Tuning a minibinder against a methyltransferase

The surface this binder covers is a patchwork of loops, helix segments and short stretches of strand, with greasy and aromatic side chains set among polar and charged ones. It belongs to a class I SAM-dependent methyltransferase from a Rhodocyclaceae bacterium. The binder has 82 residues and meets it mainly with two helices. Every structure and binding effect here comes from computation, not experiment.

The target: MQSEHFPGLERLSAFDATPRLRSEAIEALIDDGRRRAQTFVPRGGRIPSLVSTNPVLAHAALATVAERWLPGERRFCEWGSGFGIVACLARMAGFDACGIEQAPQLVEASRRLAADHRLDVCFHEGSYLPPGSHQRRVDRSLLAADLGFSMLDFDLVYVYPWPAERDVVAYLFREFARAGTLLLVYHGGARFELLQVG

The starting binder: VSRKLSELFNKIHEKLHELFFNGGGENADEMAKLFNQFEEAQFKVESSSDSSDDDEEEIEEELKELLRKIEKMLEKQRERRR

Co-folded model of the target and the binder:
């Protein structure tokens, strides 16, 4: 097994998620969300930069984190929420859930998915990555203005980052998350990593 | 999920990033097909998590074929950019 390390963050756990029993409502959300993603036709000829998480395994990972690390108040944010499936699953697991997504057509789609399933999830159009994110320096004041809210508002942040963006994600989490906030990273396949500010 | 399979998912994810951000986004239909193919392989892990090594071999072969396709497309990108 090769573990993924994020600079300056401490690993609480690295695990493979195993599917859990799912209610009819959860199955319907997963099936519908995947169908919408599979049939999506991007406007303007440019696709969003999005590869979706395996939602059955994300459901299991969220349950694991909630049971073992977050017994109380659970504010959740998905960075790069895409079609909104994981943020909706977090809402169904009892999180106060939102997502950040830079592609307007995905924000629109995610709001429709949540509404069609009667889920109260906020989706914000924006990027969690500031301009020049491929560079290692990030202006903290510009980040706060661009997002319109503080990353300090969350108990759990979920991300499936492109590998080249891992350093920026680690930097942002270290600089802006409060002590006790957890970062759940999907690494593809069944692999998840749970991190915190050290 | 085996270590070999997890490494393959990660490698393809890296190569998709390279392909997309080095100009692959100009060919939206082809990129969407690659993203969909990768996502479908990831979904099959859920199906195989309570089953045999044969299921993992099928996913592995799909990922190897996908990786070969991506690498071929990357080579074409490098030739055009040079």
């Amino acid at each position: 097994m090769q573990s993924e390390h994020f600079p300056g963050l401490e690993r609480l756990s690295a695990f493979d998620a195993t599917p859990r029993l799912r209610s009819e409502a959860i199955e319907a959300l997963i099936d519908d969300g995947r169908r919408r993603a599979q049939t999506f036709v991007p406007r303007g000829g440019r696709i969003p930069s999005l590869v979706s998480t395996n939602p059955v395994l994300a459901h299991a990972a969220l349950a694991t984190v909630a049971e073992r690390w977050l017994p109380g108040e659970r504010r959740f944010c998905e960075w790069g929420s895409g079609f909104g499936i994981v943020a909706c699953l977090a809402r169904m697991a009892g999180f106060d859930a939102c997502g950040i997504e830079q592609a307007p057509q995905l924000v629109e789609a995610s709001r429709r998915l949540a509404a069609d399933h009667r889920l109260d999830v906020c989706f914000h159009e924006g990027s969690y990555l500031p301009p020049g994110s491929h560079q290692r320096r990030v202006d903290r004041s510009l980040l706060a203005a661009d997002l319109g809210f503080s990353m300090l508002d969350f108990d759990l942040v979920y991300v499936y980052p492109w590998p080249a963006e891992r350093d920026v994600v680690a930097y942002l989490f270290r600089e802006f998350a409060r002590a006790g906030t957890l970062l759940l990273v999907y690494h593809g396949g069944a692999r998840f990593e749970l991190l915190q500010v050290g | 999920v085996s270590r070999k399979l997890s490494e393959l998912f990660n490698k393809i994810h890296e190569k998709l990033h390279e392909l997309f951000f080095n100009g692959g986004g100009e060919n939206a239909d082809e990129m969407a097909k690659l993203f969909n193919q990768f996502e479908e392989a990831q979904f099959k892990v859920e199906s195989s998590s309570d089953s045999s090594d044969d299921d993992e071999e099928e996913i592995e072969e799909e990922l190897k074929e996908l990786l070969r396709k991506i690498e071929k497309m990357l080579e074409k990108q490098r030739e055009r950019r040079r």

Each step makes three substitutions in the incumbent, the best binder so far, so its outcome belongs to the trio.

Can I order valine 1 to methionine, asparagine 10 to aspartate and glutamine 42 to aspartate without worrying about losing binding? Val1 rests on the target's Ala190, and Asn10, in the first helix, hydrogen-bonds to its Arg166. Gln42, in the second, bonds to the target's Ser52, Asn54, Tyr160, Tyr186 and Gly189.

Yes, predicted binding improves, and this becomes the incumbent. Met1 lies against the target's Gly189 and Arg191, and Asp10 forms a salt bridge with that arginine. Asp42 keeps the bonds to Asn54, Tyr186 and Gly189. The new charge pair plausibly outweighs the lost bonds.

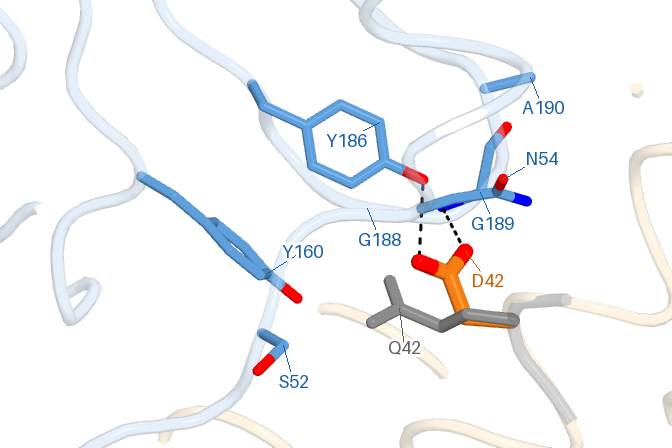
Glutamine 42 to aspartate, with the old side chain gray, the new one orange, and target residues including Asn54, Tyr186 and Gly189 blue. Throughout, dashed lines are the polar contacts of just the one model drawn; some don't hold up in repeat predictions, and the text doesn't count them.

Should phenylalanine 20 to lysine, asparagine 36 to arginine and phenylalanine 38 to tyrosine go into affinity maturation? Phe20 covers the target's Ile47, Pro48 and Ser49, Phe38 touches its Val51, and Asn36 has no steady partner.

No, they seem to undermine predicted binding badly, and the variant cannot be placed with confidence. Making two greasy contacts more polar may be costly.

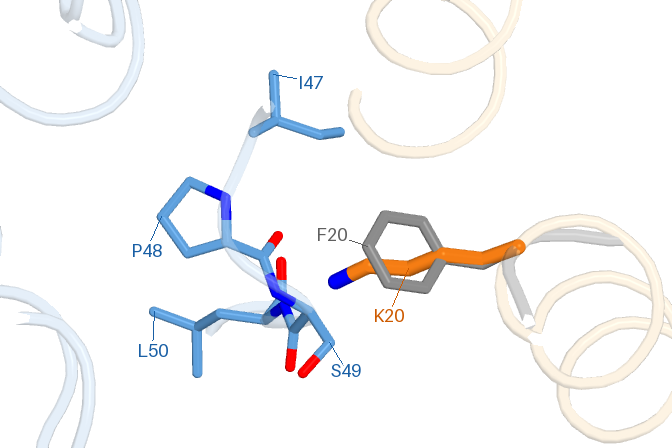
Phenylalanine 20 to lysine, overlaid on the incumbent's pose near the target's Ile47, Pro48 and Ser49.

Do aspartate 10 to proline, aspartate 42 to arginine and glutamate 46 to glutamine hurt or help? Asp10 pairs with the target's Arg191, Asp42 bonds to its Asn54, Tyr186 and Gly189, and Glu46 meets its Asn54, Val56 and Leu57.

They hurt predicted binding severely, leaving no reliable pose. Proline probably disturbs the first helix while removing the salt bridge, and arginine may crowd the site at 42.

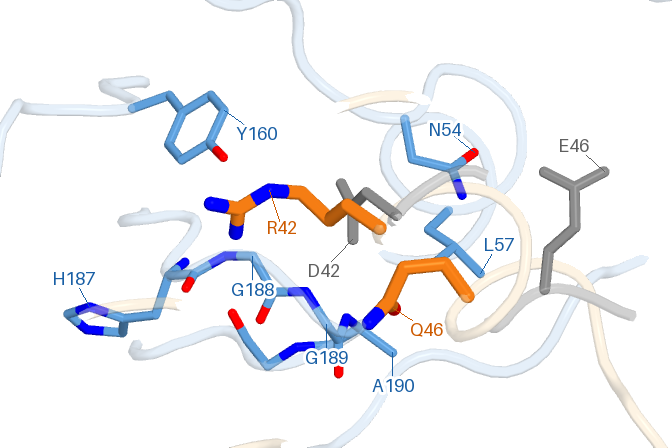
Aspartate 42 to arginine and glutamate 46 to glutamine, overlaid on the incumbent's pose near the target's Asn54, Leu57 and Gly189.

True or false: serine 6 to aspartate, leucine 16 to tyrosine and glutamate 39 to isoleucine leave binding about equal? Ser6 touches the target's Arg191 and Leu16 its Trp162. Glu39 lies along the target's Val51 and bonds to the backbone of its Ser52.

False, the variant is predicted to bind far worse, with its position uncertain. Isoleucine's side chain cannot make that hydrogen bond, and tyrosine may be too bulky beside the tryptophan.

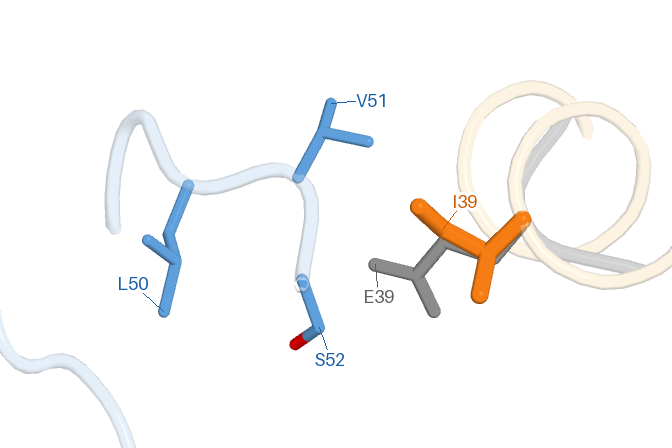
Glutamate 39 to isoleucine, overlaid on the incumbent's pose beside the target's Leu50, Val51 and Ser52.

In which direction do alanine 28 to aspartate, glutamate 46 to valine and serine 49 to tyrosine push binding? Ala28 grazes the target's loop from Gly45 to Ile47. Glu46 bonds to the target's Asn54 and touches its Val56 and Leu57, while Ser49, just past the second helix, brushes its Thr18 and Pro19.

Upward, in the prediction, making this the new incumbent. Asp28 forms a salt bridge with the target's Arg46 and bonds to the backbone of its Ile47. Val46 gives up the hydrogen bond but offers Val56 and Leu57 a nonpolar neighbor, and Tyr49 settles onto Thr18 and Pro19. Turning marginal contacts into real ones at both ends of the helix likely helps.

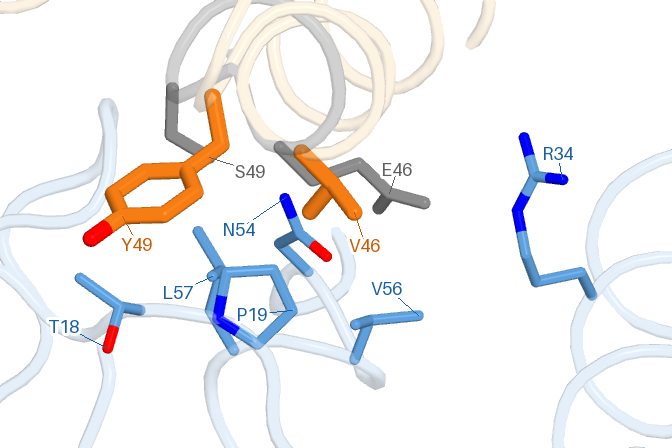
Glutamate 46 to valine and serine 49 to tyrosine, with the target's Thr18, Pro19, Val56 and Leu57.

Would ordering histidine 13 to tyrosine, phenylalanine 20 to lysine and phenylalanine 38 to tyrosine give me a better binder? His13 nestles against the target's Tyr160, Trp162 and Pro163. Phe20 now covers the target's Arg46, Ile47 and Ser49, and Phe38 its Val51.

No, a worse one is expected. Tyr13 adds contacts, including a bond to the target's Tyr160 backbone, and Tyr38 stays on Val51. But Lys20 leaves Arg46 and Ile47, and the binder's Phe21 loses the target's Ser49 and Trp162. The lost aromatic packing may outweigh the gains.

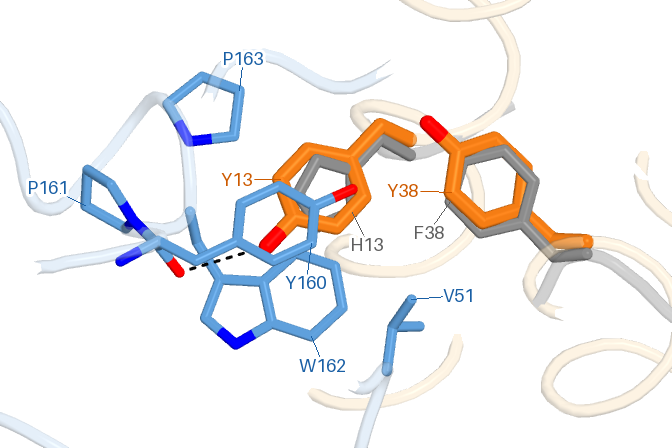
Histidine 13 to tyrosine and phenylalanine 38 to tyrosine, with the target's Val51, Tyr160 and Trp162.

Can I safely order aspartate 10 to glutamine, phenylalanine 35 to tyrosine and aspartate 42 to threonine? Asp10 holds the target's Arg191, Phe35 sits among its Ile47, Val51 and Trp162, and Asp42 links its Asn54, Tyr186 and Gly189.

No, predicted binding drops steeply. Gln10 makes no salt bridge, Tyr35 trades Ile47 and Trp162 for the target's Leu50, and Thr42 keeps only Asn54. Three anchors weaken together, which probably explains the fall.

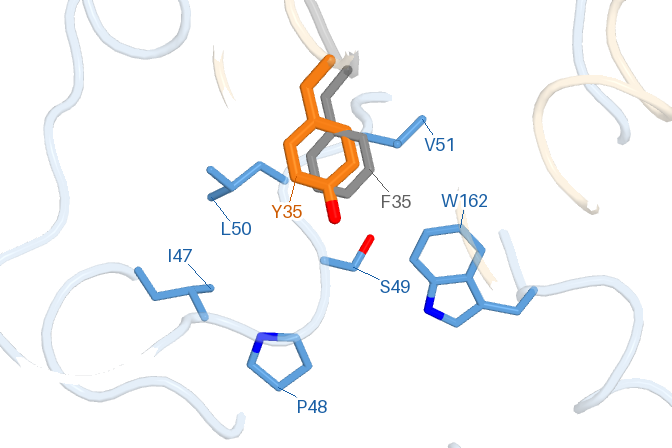
Phenylalanine 35 to tyrosine, with the target's Ile47, Leu50, Val51 and Trp162.

Do serine 6 to phenylalanine, aspartate 42 to glutamate and valine 45 to arginine belong in affinity maturation? Ser6 touches the target's Arg191, while Asp42 and Val45 both meet its Gly189.

No, modelled binding suffers greatly, and no dependable pose emerges. Two much larger side chains may crowd this loop. Glutamate is harder to blame on length, since the similarly sized glutamine fits at 42 in the starting binder.

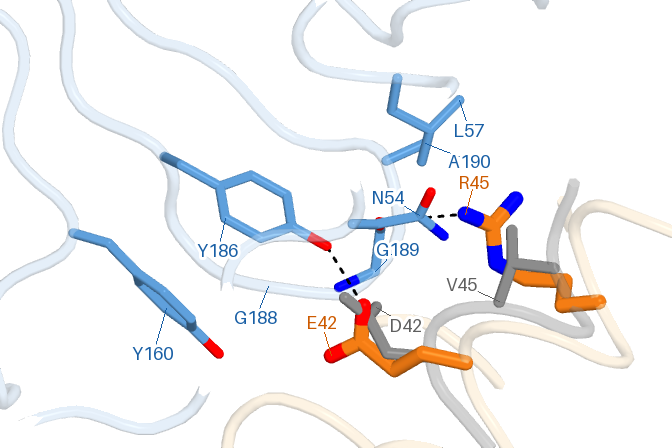
Aspartate 42 to glutamate and valine 45 to arginine, with the target's Asn54, Tyr186 and Gly189.

Do methionine 1 to proline, phenylalanine 9 to valine and aspartate 28 to alanine help or hurt? Met1 and Phe9 lie on the target's Gly189, Met1 also reaches its Arg191, and Asp28 grips its Arg46 and Ile47.

They hurt a great deal in the prediction, and the placement is doubtful. Alanine cannot form the salt bridge, but earlier designs dock with Ala28, so the smaller residues at 1 and 9 probably contribute.

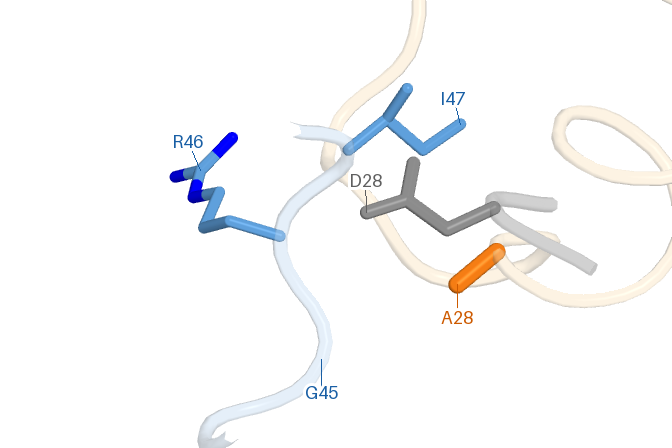
Aspartate 28 to alanine, with the target's Gly45, Arg46 and Ile47.

Is it true that aspartate 10 to asparagine, phenylalanine 43 to alanine and valine 46 to phenylalanine leave binding about the same? Asp10 pairs with the target's Arg191, Phe43 covers its Arg34, Pro55 and Val56, and Val46 touches its Val56 and Leu57.

No, predicted binding is much worse, without a trustworthy pose. The starting binder tolerates Asn10, so suspicion falls more on stripping a ring from 43 and forcing one into 46.

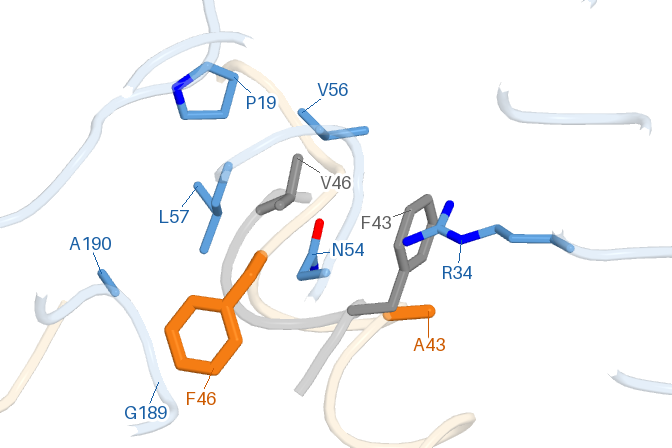
Valine 46 to phenylalanine and phenylalanine 43 to alanine, with the target's Arg34, Val56 and Leu57.

Which way do serine 6 to threonine, glycine 23 to alanine and glycine 24 to serine move binding? Ser6 touches the target's Arg191. In the loop between the binder's helices, Gly23 bonds through its backbone to the target's Arg46, which Gly24 only skims.

Sharply downward, as computed. Thr6 keeps its contact, but Ala23 loses the bond, Ser24 finds no partner, and the binder's Leu16 leaves the target's Trp162. Glycine allows backbone angles that other residues resist, and this turn may need them.

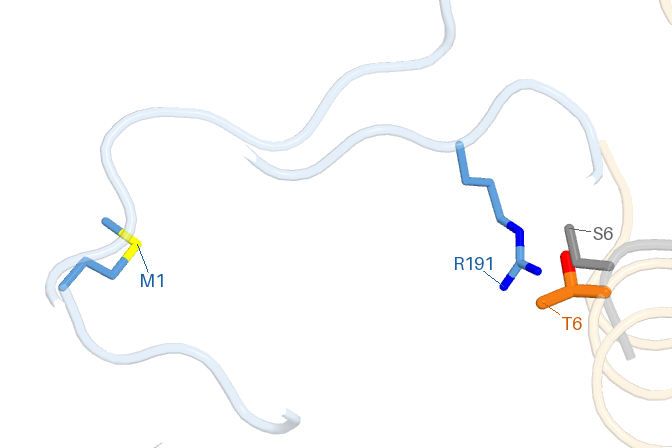
Serine 6 to threonine, with the target's Met1 and Arg191.

Would phenylalanine 20 to isoleucine, aspartate 42 to tyrosine and valine 46 to methionine buy me a better binder? Phe20 covers the target's Arg46, Ile47 and Ser49, Asp42 bonds to its Asn54, Tyr186 and Gly189, and Val46 meets its Val56 and Leu57.

No, a far worse one is predicted, and how it would sit is unclear. Isoleucine lacks phenylalanine's broad face, and tyrosine may not fit the polar site at 42.

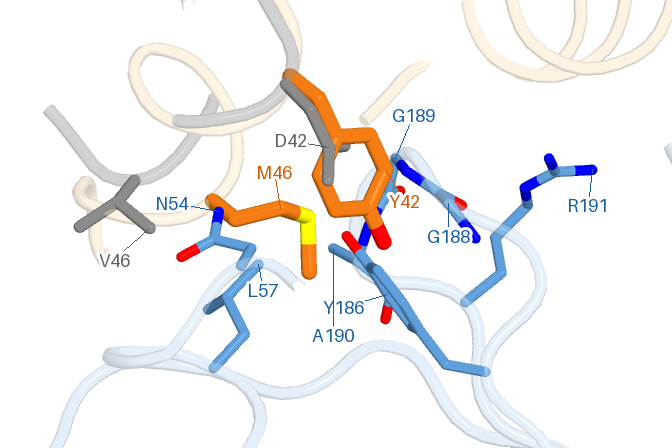
Aspartate 42 to tyrosine and valine 46 to methionine, overlaid on the incumbent's pose near the target's Asn54, Leu57 and Tyr186.

Can I order histidine 13 to tyrosine, alanine 32 to methionine and glutamate 39 to aspartate without losing binding? His13 touches the target's Tyr160, Trp162 and Pro163, Ala32 grazes its Ile47, and Glu39 lies on its Val51 and Ser52.

No, predicted binding declines. Tyr13 again adds contacts, and Met32 reaches the target's Ile47 and Leu50. However, the shorter Asp39 keeps only the bond to Ser52, and the binder's Asp28 loses its bond to Ile47. The extra bulk may displace existing contacts.

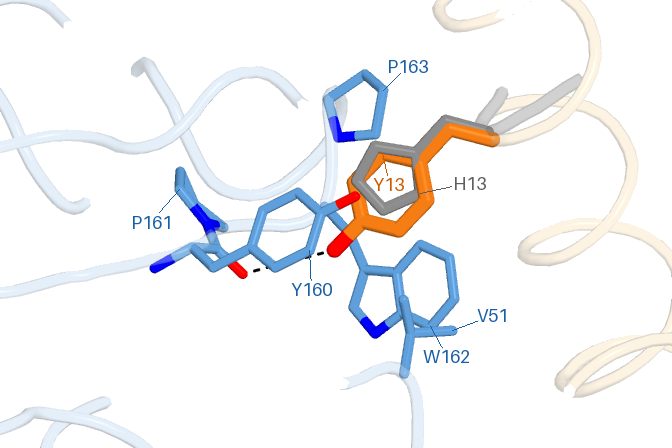
Histidine 13 to tyrosine, with the target's Val51, Tyr160, Trp162 and Pro163.

Should affinity maturation include phenylalanine 9 to leucine, glutamate 39 to glutamine and phenylalanine 43 to asparagine? Phe9 rests on the target's Gly189, Glu39 on its Val51 and Ser52, and Phe43 on its Arg34, Pro55 and Val56.

No, they appear to weaken modelled binding considerably. Leu9 hardly reaches Gly189. Gln39 bonds to Ser52 and Asn43 to the target's Asn54, but both lose their packing. Hydrogen bonds seem a poor trade here for buried nonpolar surface.

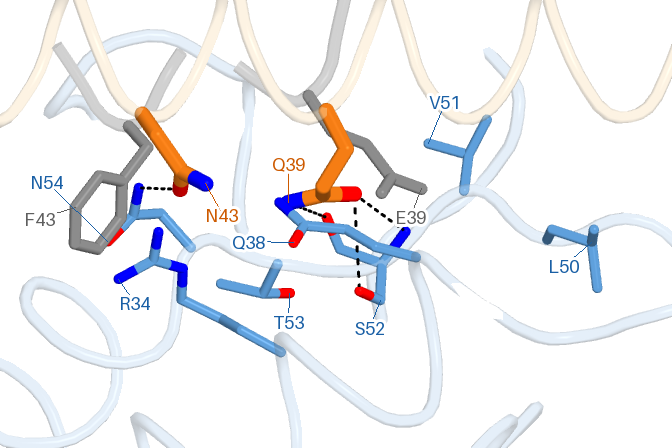
Glutamate 39 to glutamine and phenylalanine 43 to asparagine, with the target's Arg34, Val51, Ser52 and Asn54.

Are histidine 17 to phenylalanine, glycine 24 to asparagine and phenylalanine 38 to valine a help or a harm? His17 touches the target's Trp162 and Ala164, Gly24 skims its Arg46, and Phe38 leans on its Val51.

A large harm, by prediction. Phe17 adds the target's His134 and Asn24 still skims Arg46, but Val38 loses Val51. The binder's Phe20 and Phe21 both leave the target's Ser49, and Phe21 also leaves Trp162, suggesting a loosened aromatic cluster.

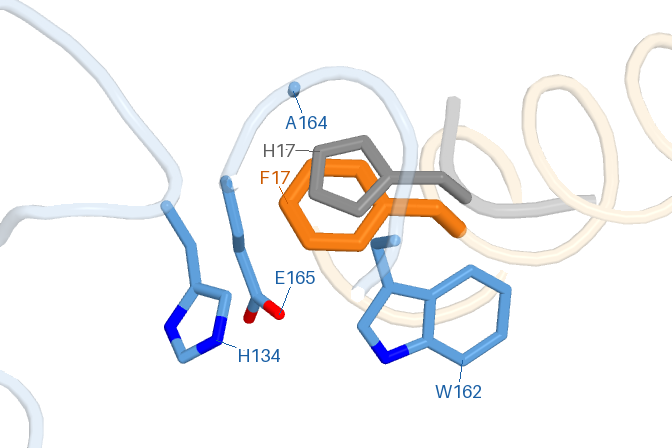
Histidine 17 to phenylalanine, with the target's His134, Trp162 and Ala164.

True or false: with asparagine 36 to isoleucine, phenylalanine 38 to leucine and glutamate 40 to lysine, binding stays about level? Asn36 brushes the target's Gln38, and the binder's Phe38 touches the target's Val51. Glu40 forms a salt bridge with the target's Arg34 and bonds to its Gln38.

False, the variant is expected to bind far worse and has no convincing pose. Lysine would put a positive charge beside Arg34, probably turning attraction into repulsion.

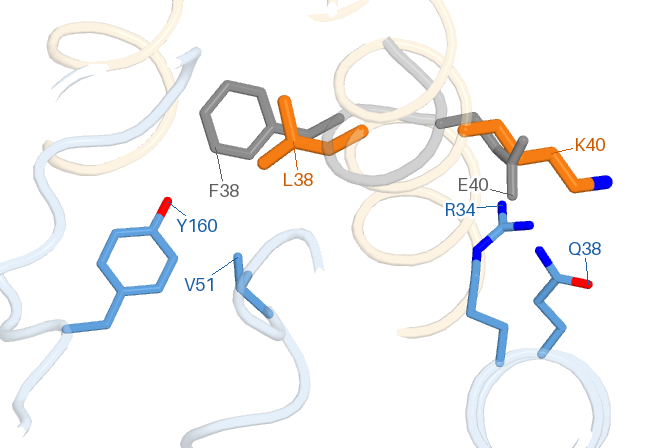
Glutamate 40 to lysine and phenylalanine 38 to leucine, with the target's Arg34, Gln38 and Val51.

The best design is the incumbent from the fifth step, carrying Met1, Asp10, Asp28, Asp42, Val46 and Tyr49. Its modelled interface is confident, and it is predicted to bind far better than the start.

Its sequence: MSRKLSELFDKIHEKLHELFFNGGGENDDEMAKLFNQFEEADFKVVSSYDSSDDDEEEIEEELKELLRKIEKMLEKQRERRR

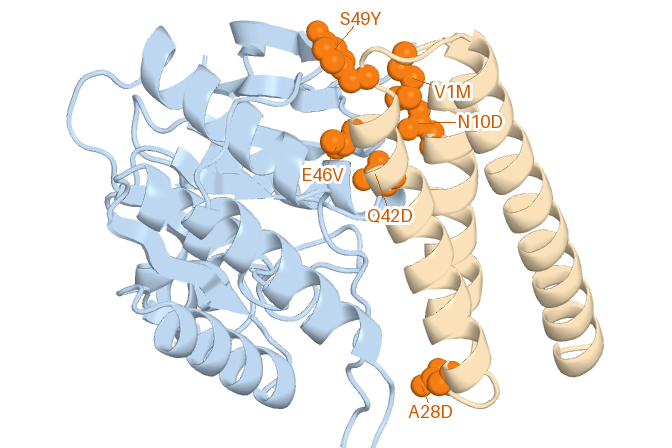
The final complex, with the target pale blue, the binder pale orange, and side chains that differ from the start as orange spheres.

Although no substitution is tested alone, the predictions favor a greasy center ringed by acids. On the binder, Leu16, His13, His17 and phenylalanines at 20, 21, 35 and 38 cover the target's Trp162 and its loop from Ile47 to Val51. Acids at binder positions 10, 28 and 40 answer the target's Arg191, Arg46 and Arg34.

They also favor aspartate at binder position 42, bonding to the target's Asn54, Tyr186 and Gly189, and glutamate at 39, along its Val51 and Ser52. Toward the edges, the binder's Met1 and Phe9 cover the target's Gly189, Phe43 and a compact Val46 cover its Val56, and Tyr49 covers its Pro19.

The predictions discourage shrinking the phenylalanines or making them polar, removing or reversing the acids, adding bulk near the target's Gly189, putting proline in a helix, and replacing the glycines between the helices.